# Side-chain swaps in a minibinder against a Bacteroidota response regulator

The target, a response regulator transcription factor from Bacteroidota: MNCIIVDDEPIARDILKTYIAQIPYLTLVASCEDAFEAMRILNEKEIDLIILDINMPRLSGFEMLRSLKKYPAVIITSAYGEFALEGFELSVIDYLLKPFSFPRFVQATEKAVNKGHDAAVPAQTTDHEDFVMVKSDKKLARILLKEIEYAEAYGNYIFIYRNTGDRIMSKQTLTQFEEQLPGNRFVRIHKSFVLSLTAVKYLEGNEITLNSRKLPIGKVYRDELMRRLY

The starting design, a 79-residue minibinder with three helices: DPTIESEELELIKAFIRESFEKFRRTRDAAYLRDALAYLKFLYTYYPYDPRARRVYEEGYEEFLELLQEYREEQAAKAQ

A model of the two together, with the target as the first chain:
Amino acid sequence: MNCIIVDDEPIARDILKTYIAQIPYLTLVASCEDAFEAMRILNEKEIDLIILDINMPRLSGFEMLRSLKKYPAVIITSAYGEFALEGFELSVIDYLLKPFSFPRFVQATEKAVNKGHDAAVPAQTTDHEDFVMVKSDKKLARILLKEIEYAEAYGNYIFIYRNTGDRIMSKQTLTQFEEQLPGNRFVRIHKSFVLSLTAVKYLEGNEITLNSRKLPIGKVYRDELMRRLY
Amino acid sequence: DPTIESEELELIKAFIRESFEKFRRTRDAAYLRDALAYLKFLYTYYPYDPRARRVYEEGYEEFLELLQEYREEQAAKAQ
């Protein structure tokens, strides 16, 4: 099987190169440091297996897979805390938690050989209400994702504005809060704002209108926002 | 570095365990998403507390194992 490595960490790539060299049914075609290099190789060569890190700069492993109409067998690699809710929608062969052993890697690659499938499994929809856990005023708060309109950075705190008309103050950074949220439903639009894509009414110039107010769009965030809306 | 109160940690552990038990009984991926929400809470608020770190590391390992089982079950149904 022709395989590629996609991981921004050189040490992770070196470990995988060493493991792949010991597996006679695998041929390493490329070792990519980002998603863009990987996508170029996928367009140029026939690849049967991708060993893909979730957390990469500019374009995550999940975002890369969603951008492809069709992809070969995928083994996801991740460190603790890197898995996101949108990963449930992807069809992958296995998930490897770093650091993983050679036998565990062999087991995952054997699944790729034995299954030989190339189709995404459709996501299942439930009536279940997804949530995020935060601390507000020293109490645990369970916030339904569907209720979140946007969040605003304010010093060492964030304000989480809900479509129920209230707000929740939580001691954390906006970046930490963003990491708890599914990237397919929420987007960073400004250094101070993360919003729910479902809360958008319309966009005009460098502002986005929600039910409760208008929010500015930061210059560096505009391209990603437009990609997510259209 | 924030540390977790023992009562708060035991409550989160119970929620994680209950989420996994509900998944095992129902095979509904929603309960795996619940477990992930609790794990990310520990990671976000208590990344350096040794007790919280152990709970979330062990919970993430179980989460990934159960997620893989779920994916294999869904792939088998699709065939």

The binder's second helix lies across target strands carrying Phe131, Met133, Val134 and Leu140. This hydrophobic patch has polar borders, with target His128 and Asp130 at one end and Gln172, Gln176 and Gln180 at the other. The second and third helices also cover a neighbouring surface around target Leu85 and Phe88, while the first reaches target Lys135.

All structures and binding outcomes here are computed, not measured. Each variant is compared with its parent, the best design so far.

## Leu36Ala + Thr44Ile + Tyr60Leu

This variant is predicted to bind more tightly and becomes the parent. In helix 2, Ala36 keeps target Leu85 but gives up Phe83, while Ile44 adds target Glu179 to the threonine's contacts with Gln176 and Gln180. In helix 3, Leu60 trades target Tyr80 for Leu85. The binder shifts, bringing its Leu39 against target Leu85 too. Trimming two side chains may let the helices settle around that leucine, though no single swap can take the credit.

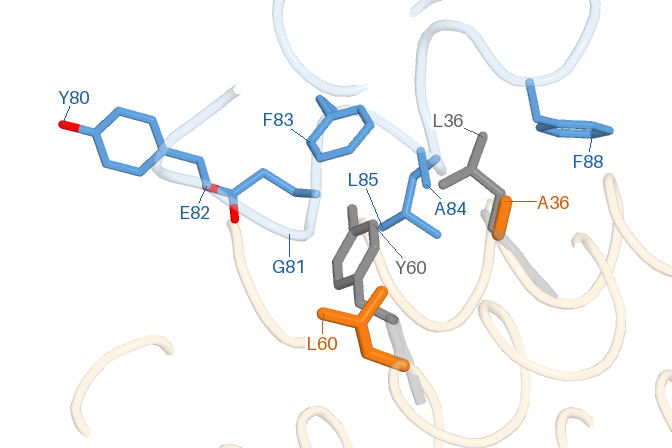
Tyr60Leu and Leu36Ala near target Tyr80, Phe83 and Leu85, with old side chains gray, new ones orange and target residues blue. Here and below, any dashes link polar atoms that lie close in one sampled model; a bond that most other predictions lack is treated as absent in the text.

## Asp34Ile + Ala36Phe + Tyr38Ile

With these helix 2 swaps, the design is predicted to bind far more weakly. In the parent, Asp34 and Tyr38 hydrogen-bond to target His128 and Arg142 respectively, and Ala36 touches target Leu85. The variant cannot be placed reliably, so lost hydrogen bonds and crowding by the new ring are only possible explanations.

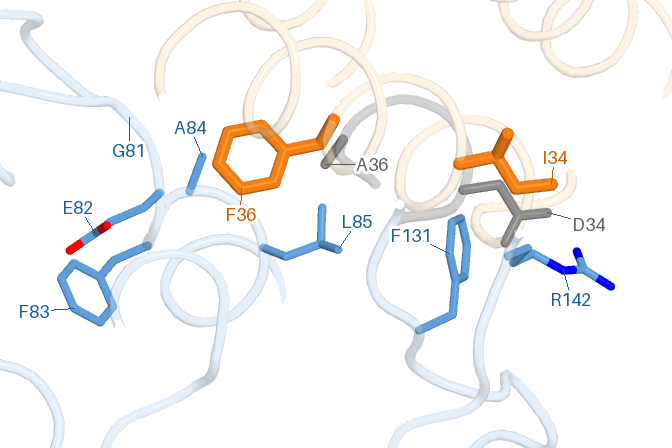
Ala36Phe and Asp34Ile with target Leu85, Phe131 and Arg142.

## Glu8Gln + Leu67Trp

Tighter binding is predicted for this pair, and both swaps carry forward. In helix 3, Leu67 touches only target Phe88, whereas the broad tryptophan ring also reaches Ala84, Gly87, Val92 and Tyr95. In helix 1, Gln8 replaces a salt bridge to target Lys135 with a hydrogen bond and adds another to the backbone of target Lys138. Covering more hydrophobic surface plausibly helps, but either swap could contribute.

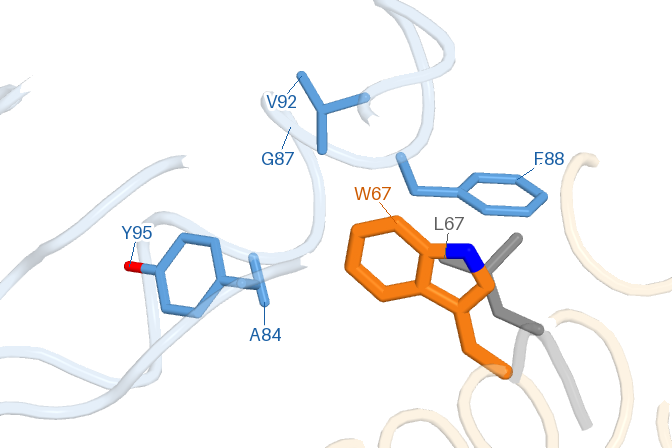
Leu67Trp among target Ala84, Gly87, Phe88, Val92 and Tyr95.

## Ile44Tyr

The tyrosine variant is predicted to bind more weakly. Tyr44 gains a hydrogen bond to target Glu179 but loses the isoleucine's contact with Gln176, and the binder's neighbouring Tyr45 moves toward target Val134 and Lys135. A compact branched side chain seems to fit against this target helix better than a long ring.

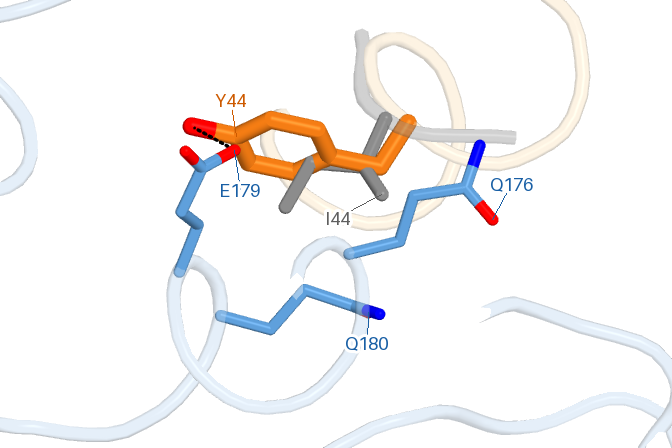
Ile44Tyr beside target Gln176, Glu179 and Gln180.

## Phe41Tyr + Trp67Leu

Predicted binding weakens with these swaps. Tyr41, in helix 2, touches the same target residues as the phenylalanine: Met133, Val134 and Leu140. Leu67 retains only target Phe88 from the tryptophan's wide footprint. That shrinkage is a likely cost, although a hydroxyl in hydrophobic surroundings may also be unfavorable.

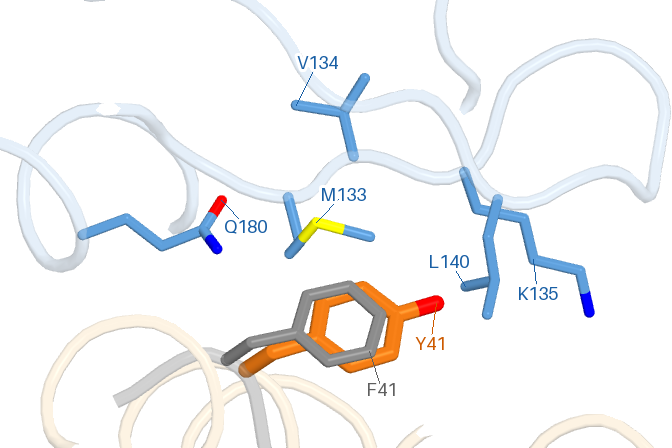
Phe41Tyr with target Met133, Val134 and Leu140.

## Arg33Gln + Ala37Leu

This helix 2 pair is predicted to make the design bind more weakly. Gln33 stays against target Phe88 but, being neutral, cannot keep the arginine's salt bridge to Asp130. Leu37 touches target Phe131, as the alanine does, and finds no new partner. The missing charge pair may explain the loss, but the swaps are not tested separately.

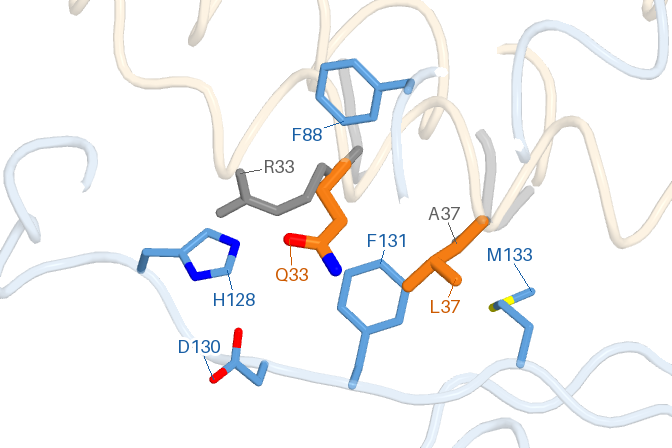
Arg33Gln and Ala37Leu near target Phe88, Asp130 and Phe131.

## Ala30Asn + Ala36Lys + Ala37Lys

The variant is predicted to bind about as tightly as the parent, which stays. Along helix 2, Lys36 hydrogen-bonds to the backbone of target Leu85, and Lys37 pairs with target Asp130 and bonds to the backbone of Phe131. Meanwhile, Asn30 loses the alanine's backbone hydrogen bond to target His128, and binder Arg33 no longer packs against target Asp130. Gains and losses may cancel, especially since polar groups must shed water to pair up.

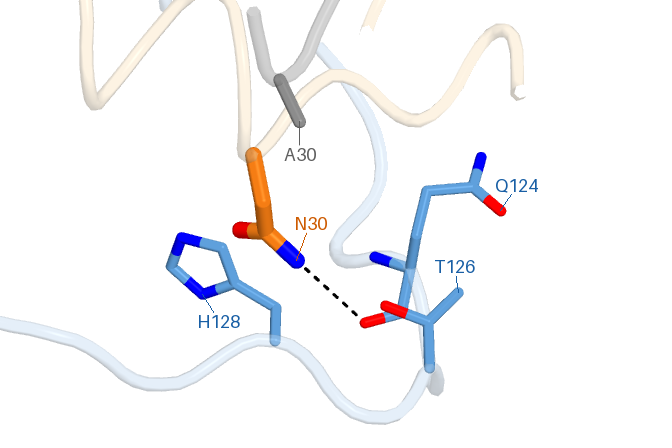
Ala30Asn beside target Gln124, Thr126 and His128.

## Tyr38Trp

This swap alone makes predicted binding far weaker. Tyr38 rests on target Phe131 and Met133, but no trustworthy arrangement of the complex emerges with tryptophan. Its larger ring may not fit over these strands, though there are no contacts to confirm that.

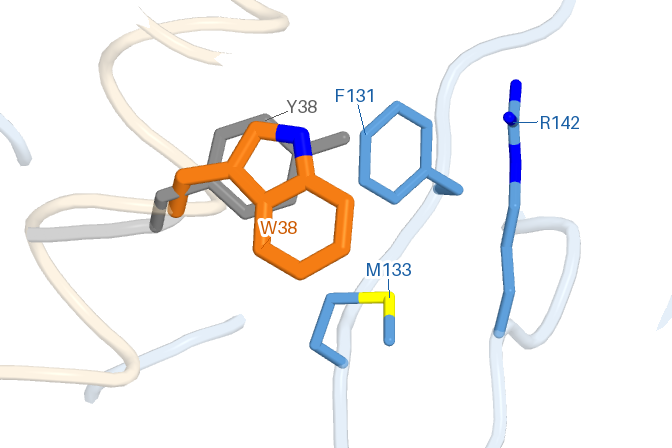
Tyr38Trp with target Phe131, Met133 and Arg142.

## Ile44Ala + Ala78Ser

Weaker binding is predicted here. Ala44 touches target Gln180 and makes a backbone hydrogen bond to Gln176, but lacks the isoleucine's packing against Gln176 and Glu179. Binder position 78, at the end of helix 3, loses only a glancing contact with target His117. The likelier cause is that alanine is too small at position 44.

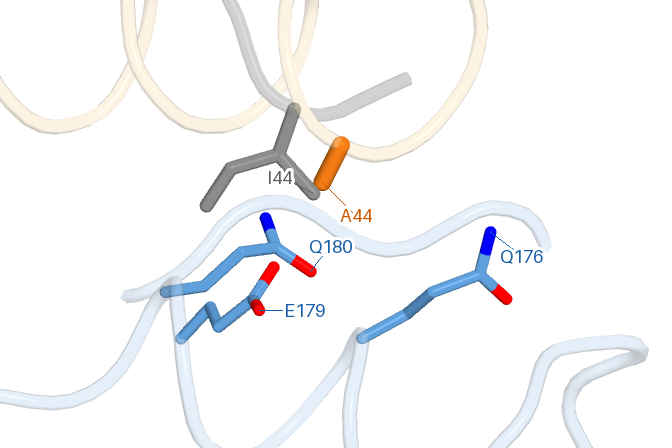
Ile44Ala beside target Gln176, Glu179 and Gln180.

## Arg33Thr + Ala75Lys

The resulting design is predicted to bind far more weakly. The short Thr33 hardly reaches target Phe88 or Asp130, so the arginine's salt bridge and most of its packing disappear. Lys75, in helix 3, merely grazes target Asn114, where alanine has no lasting contact. Read alongside the glutamine variant, this suggests that both the length and the charge of Arg33 matter, although each variant carries a second swap.

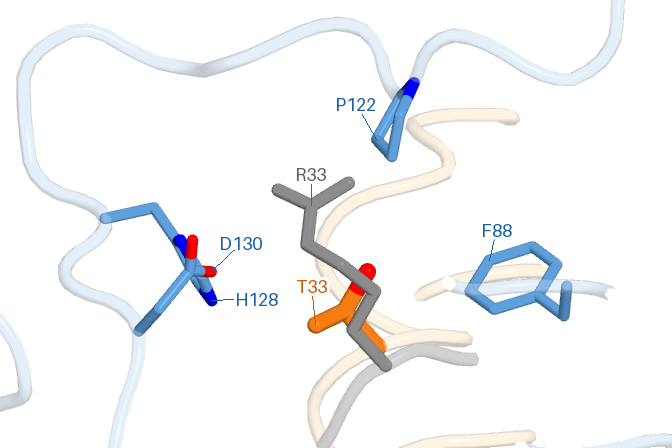
Arg33Thr near target Phe88, Pro122, His128 and Asp130.

## Tyr45Leu

The leucine variant is predicted to bind more tightly and becomes the parent. At the end of helix 2, Tyr45 hydrogen-bonds to target Gln172 and Gln180. Leu45 gives up both bonds while still packing against target Gln172 and Gln176, and binder Tyr38 regains its hydrogen bond to target Arg142. Perhaps the smaller side chain seats the helix better, and bonds to flexible glutamines are worth little.

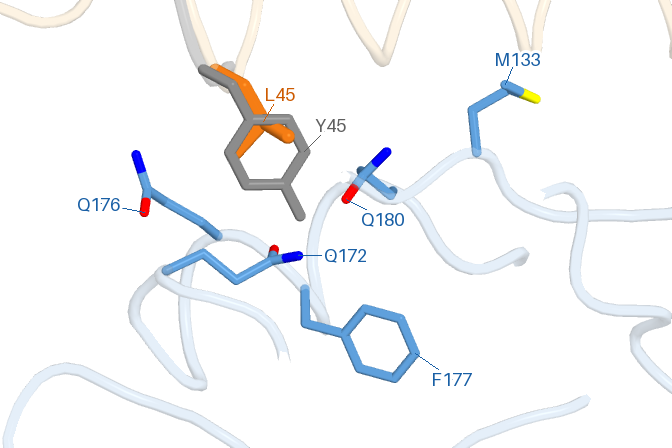
Tyr45Leu among target Gln172, Gln176, Phe177 and Gln180.

## Pro2Glu + Ala29Glu

Predicted binding is essentially unchanged, and neither swap is kept. Binder position 2, in the opening loop, has no stable target partner either way. In helix 2, Glu29 meets target Pro122, whereas alanine only brushes Phe88. Both positions appear peripheral.

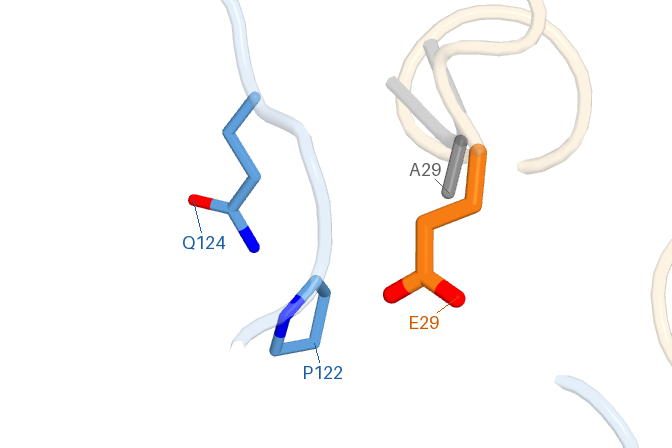
Ala29Glu near target Pro122 and Gln124.

## Asp1Ser + Tyr56Phe + Glu73Asp

This combination is predicted to bind more weakly. Binder positions 1 and 73 make no lasting target contact before or after, and Phe56, in helix 3, lies against target Glu82 just as tyrosine does. Elsewhere, binder Ile44 and Leu45 lose touch with target Glu179 and Gln172 respectively. The contacts at the swapped positions do not explain the result.

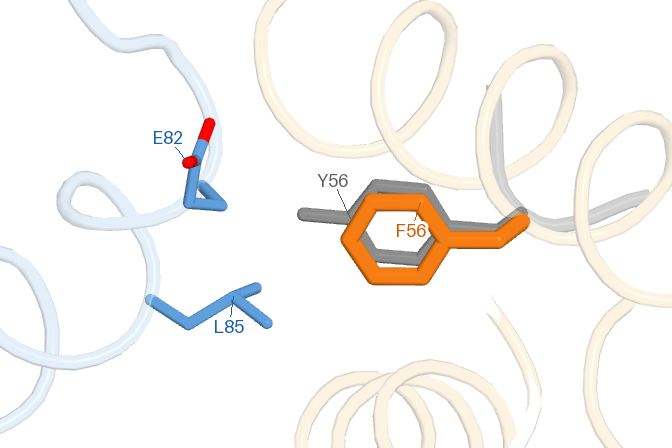
Tyr56Phe beside target Glu82 and Leu85.

## Leu32Glu + Tyr38Phe + Tyr56Gln

Together, these swaps weaken predicted binding. Glu32, in helix 2, puts a charge where leucine meets the hydrophobic target Phe88. Phe38 keeps the ring's packing but cannot hydrogen-bond to target Arg142, and Gln56 lets go of target Glu82. The binder also shifts, drawing its Leu39 and Leu60 off target Leu85. Any of these changes could contribute.

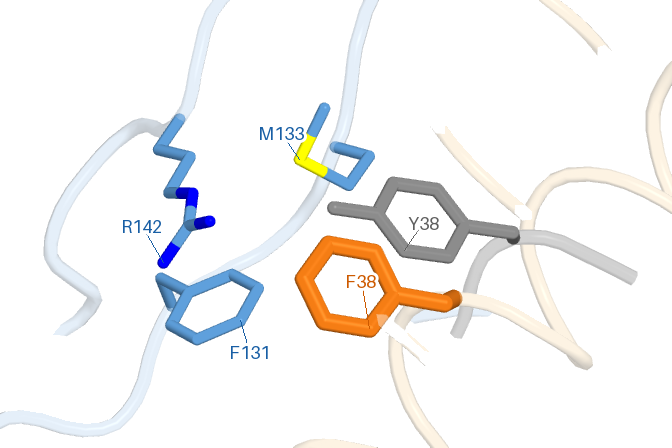
Tyr38Phe with target Phe131, Met133 and Arg142.

## Lys40Pro + Glu72Asp

Far weaker binding is predicted for this pair. The parent's Lys40 lies against target Leu85 and Gln180, forms a salt bridge with Glu89 and hydrogen-bonds to the backbone of Glu179. Binder Glu72, in helix 3, only skims target Gln107 and Lys111. The variant has no reliable modelled placement, but proline is the likelier culprit, since it removes the charge and may distort the middle of helix 2.

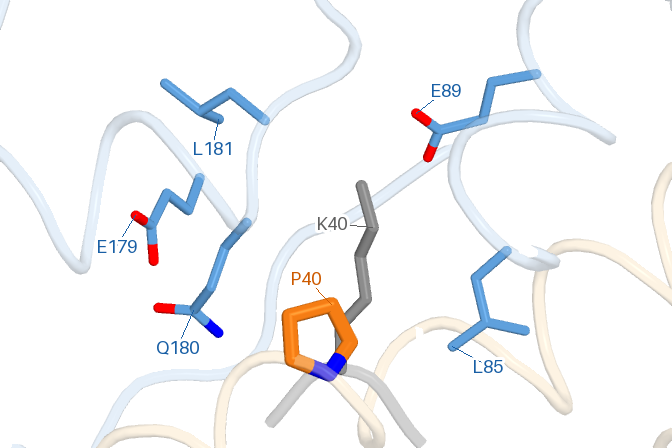
Lys40Pro laid onto the parent's pose, with target Leu85, Glu89, Glu179 and Gln180.

## The final design

The best design overall is the Tyr45Leu variant, which is predicted to bind far more tightly than the start. It carries Glu8Gln + Leu36Ala + Thr44Ile + Tyr45Leu + Tyr60Leu + Leu67Trp.

Its sequence: DPTIESEQLELIKAFIRESFEKFRRTRDAAYLRDAAAYLKFLYILYPYDPRARRVYEEGLEEFLELWQEYREEQAAKAQ

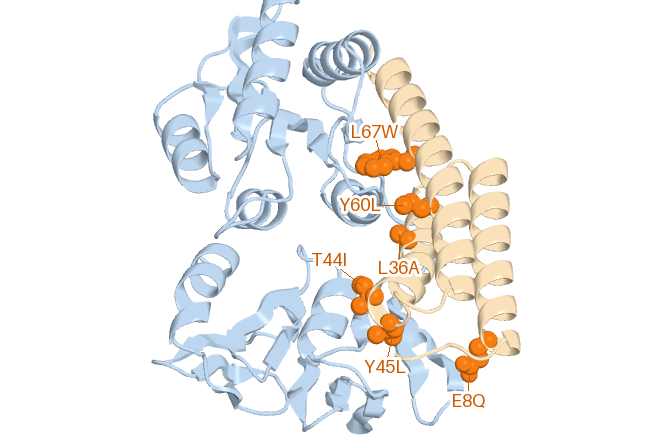
The final complex, with the target pale blue, the binder pale orange and side chains that differ from the start as orange spheres.

## What this target wants from a binder

The predictions favor hydrophobic cover on both patches. Binder Tyr38 and Phe41 lie over target Phe131, Met133 and Leu140, while binder Leu32, Leu39, Leu60, Phe63 and a broad Trp67 gather around target Leu85 and Phe88. Beside the target's glutamines, single swaps support medium aliphatic side chains over tyrosine, with isoleucine at binder position 44 and leucine at 45.

The favored designs also keep long, positive side chains at binder positions 33 and 40, facing target Asp130 and Glu89, though that evidence comes from combined swaps. Extra polar contacts do not reliably improve predicted binding.

The clearest thing to avoid is tryptophan at binder position 38. With less certainty, the predictions also disfavor a negative charge at 32, a shorter neutral residue at 33, proline at 40, alanine at 44 and a smaller side chain at 67.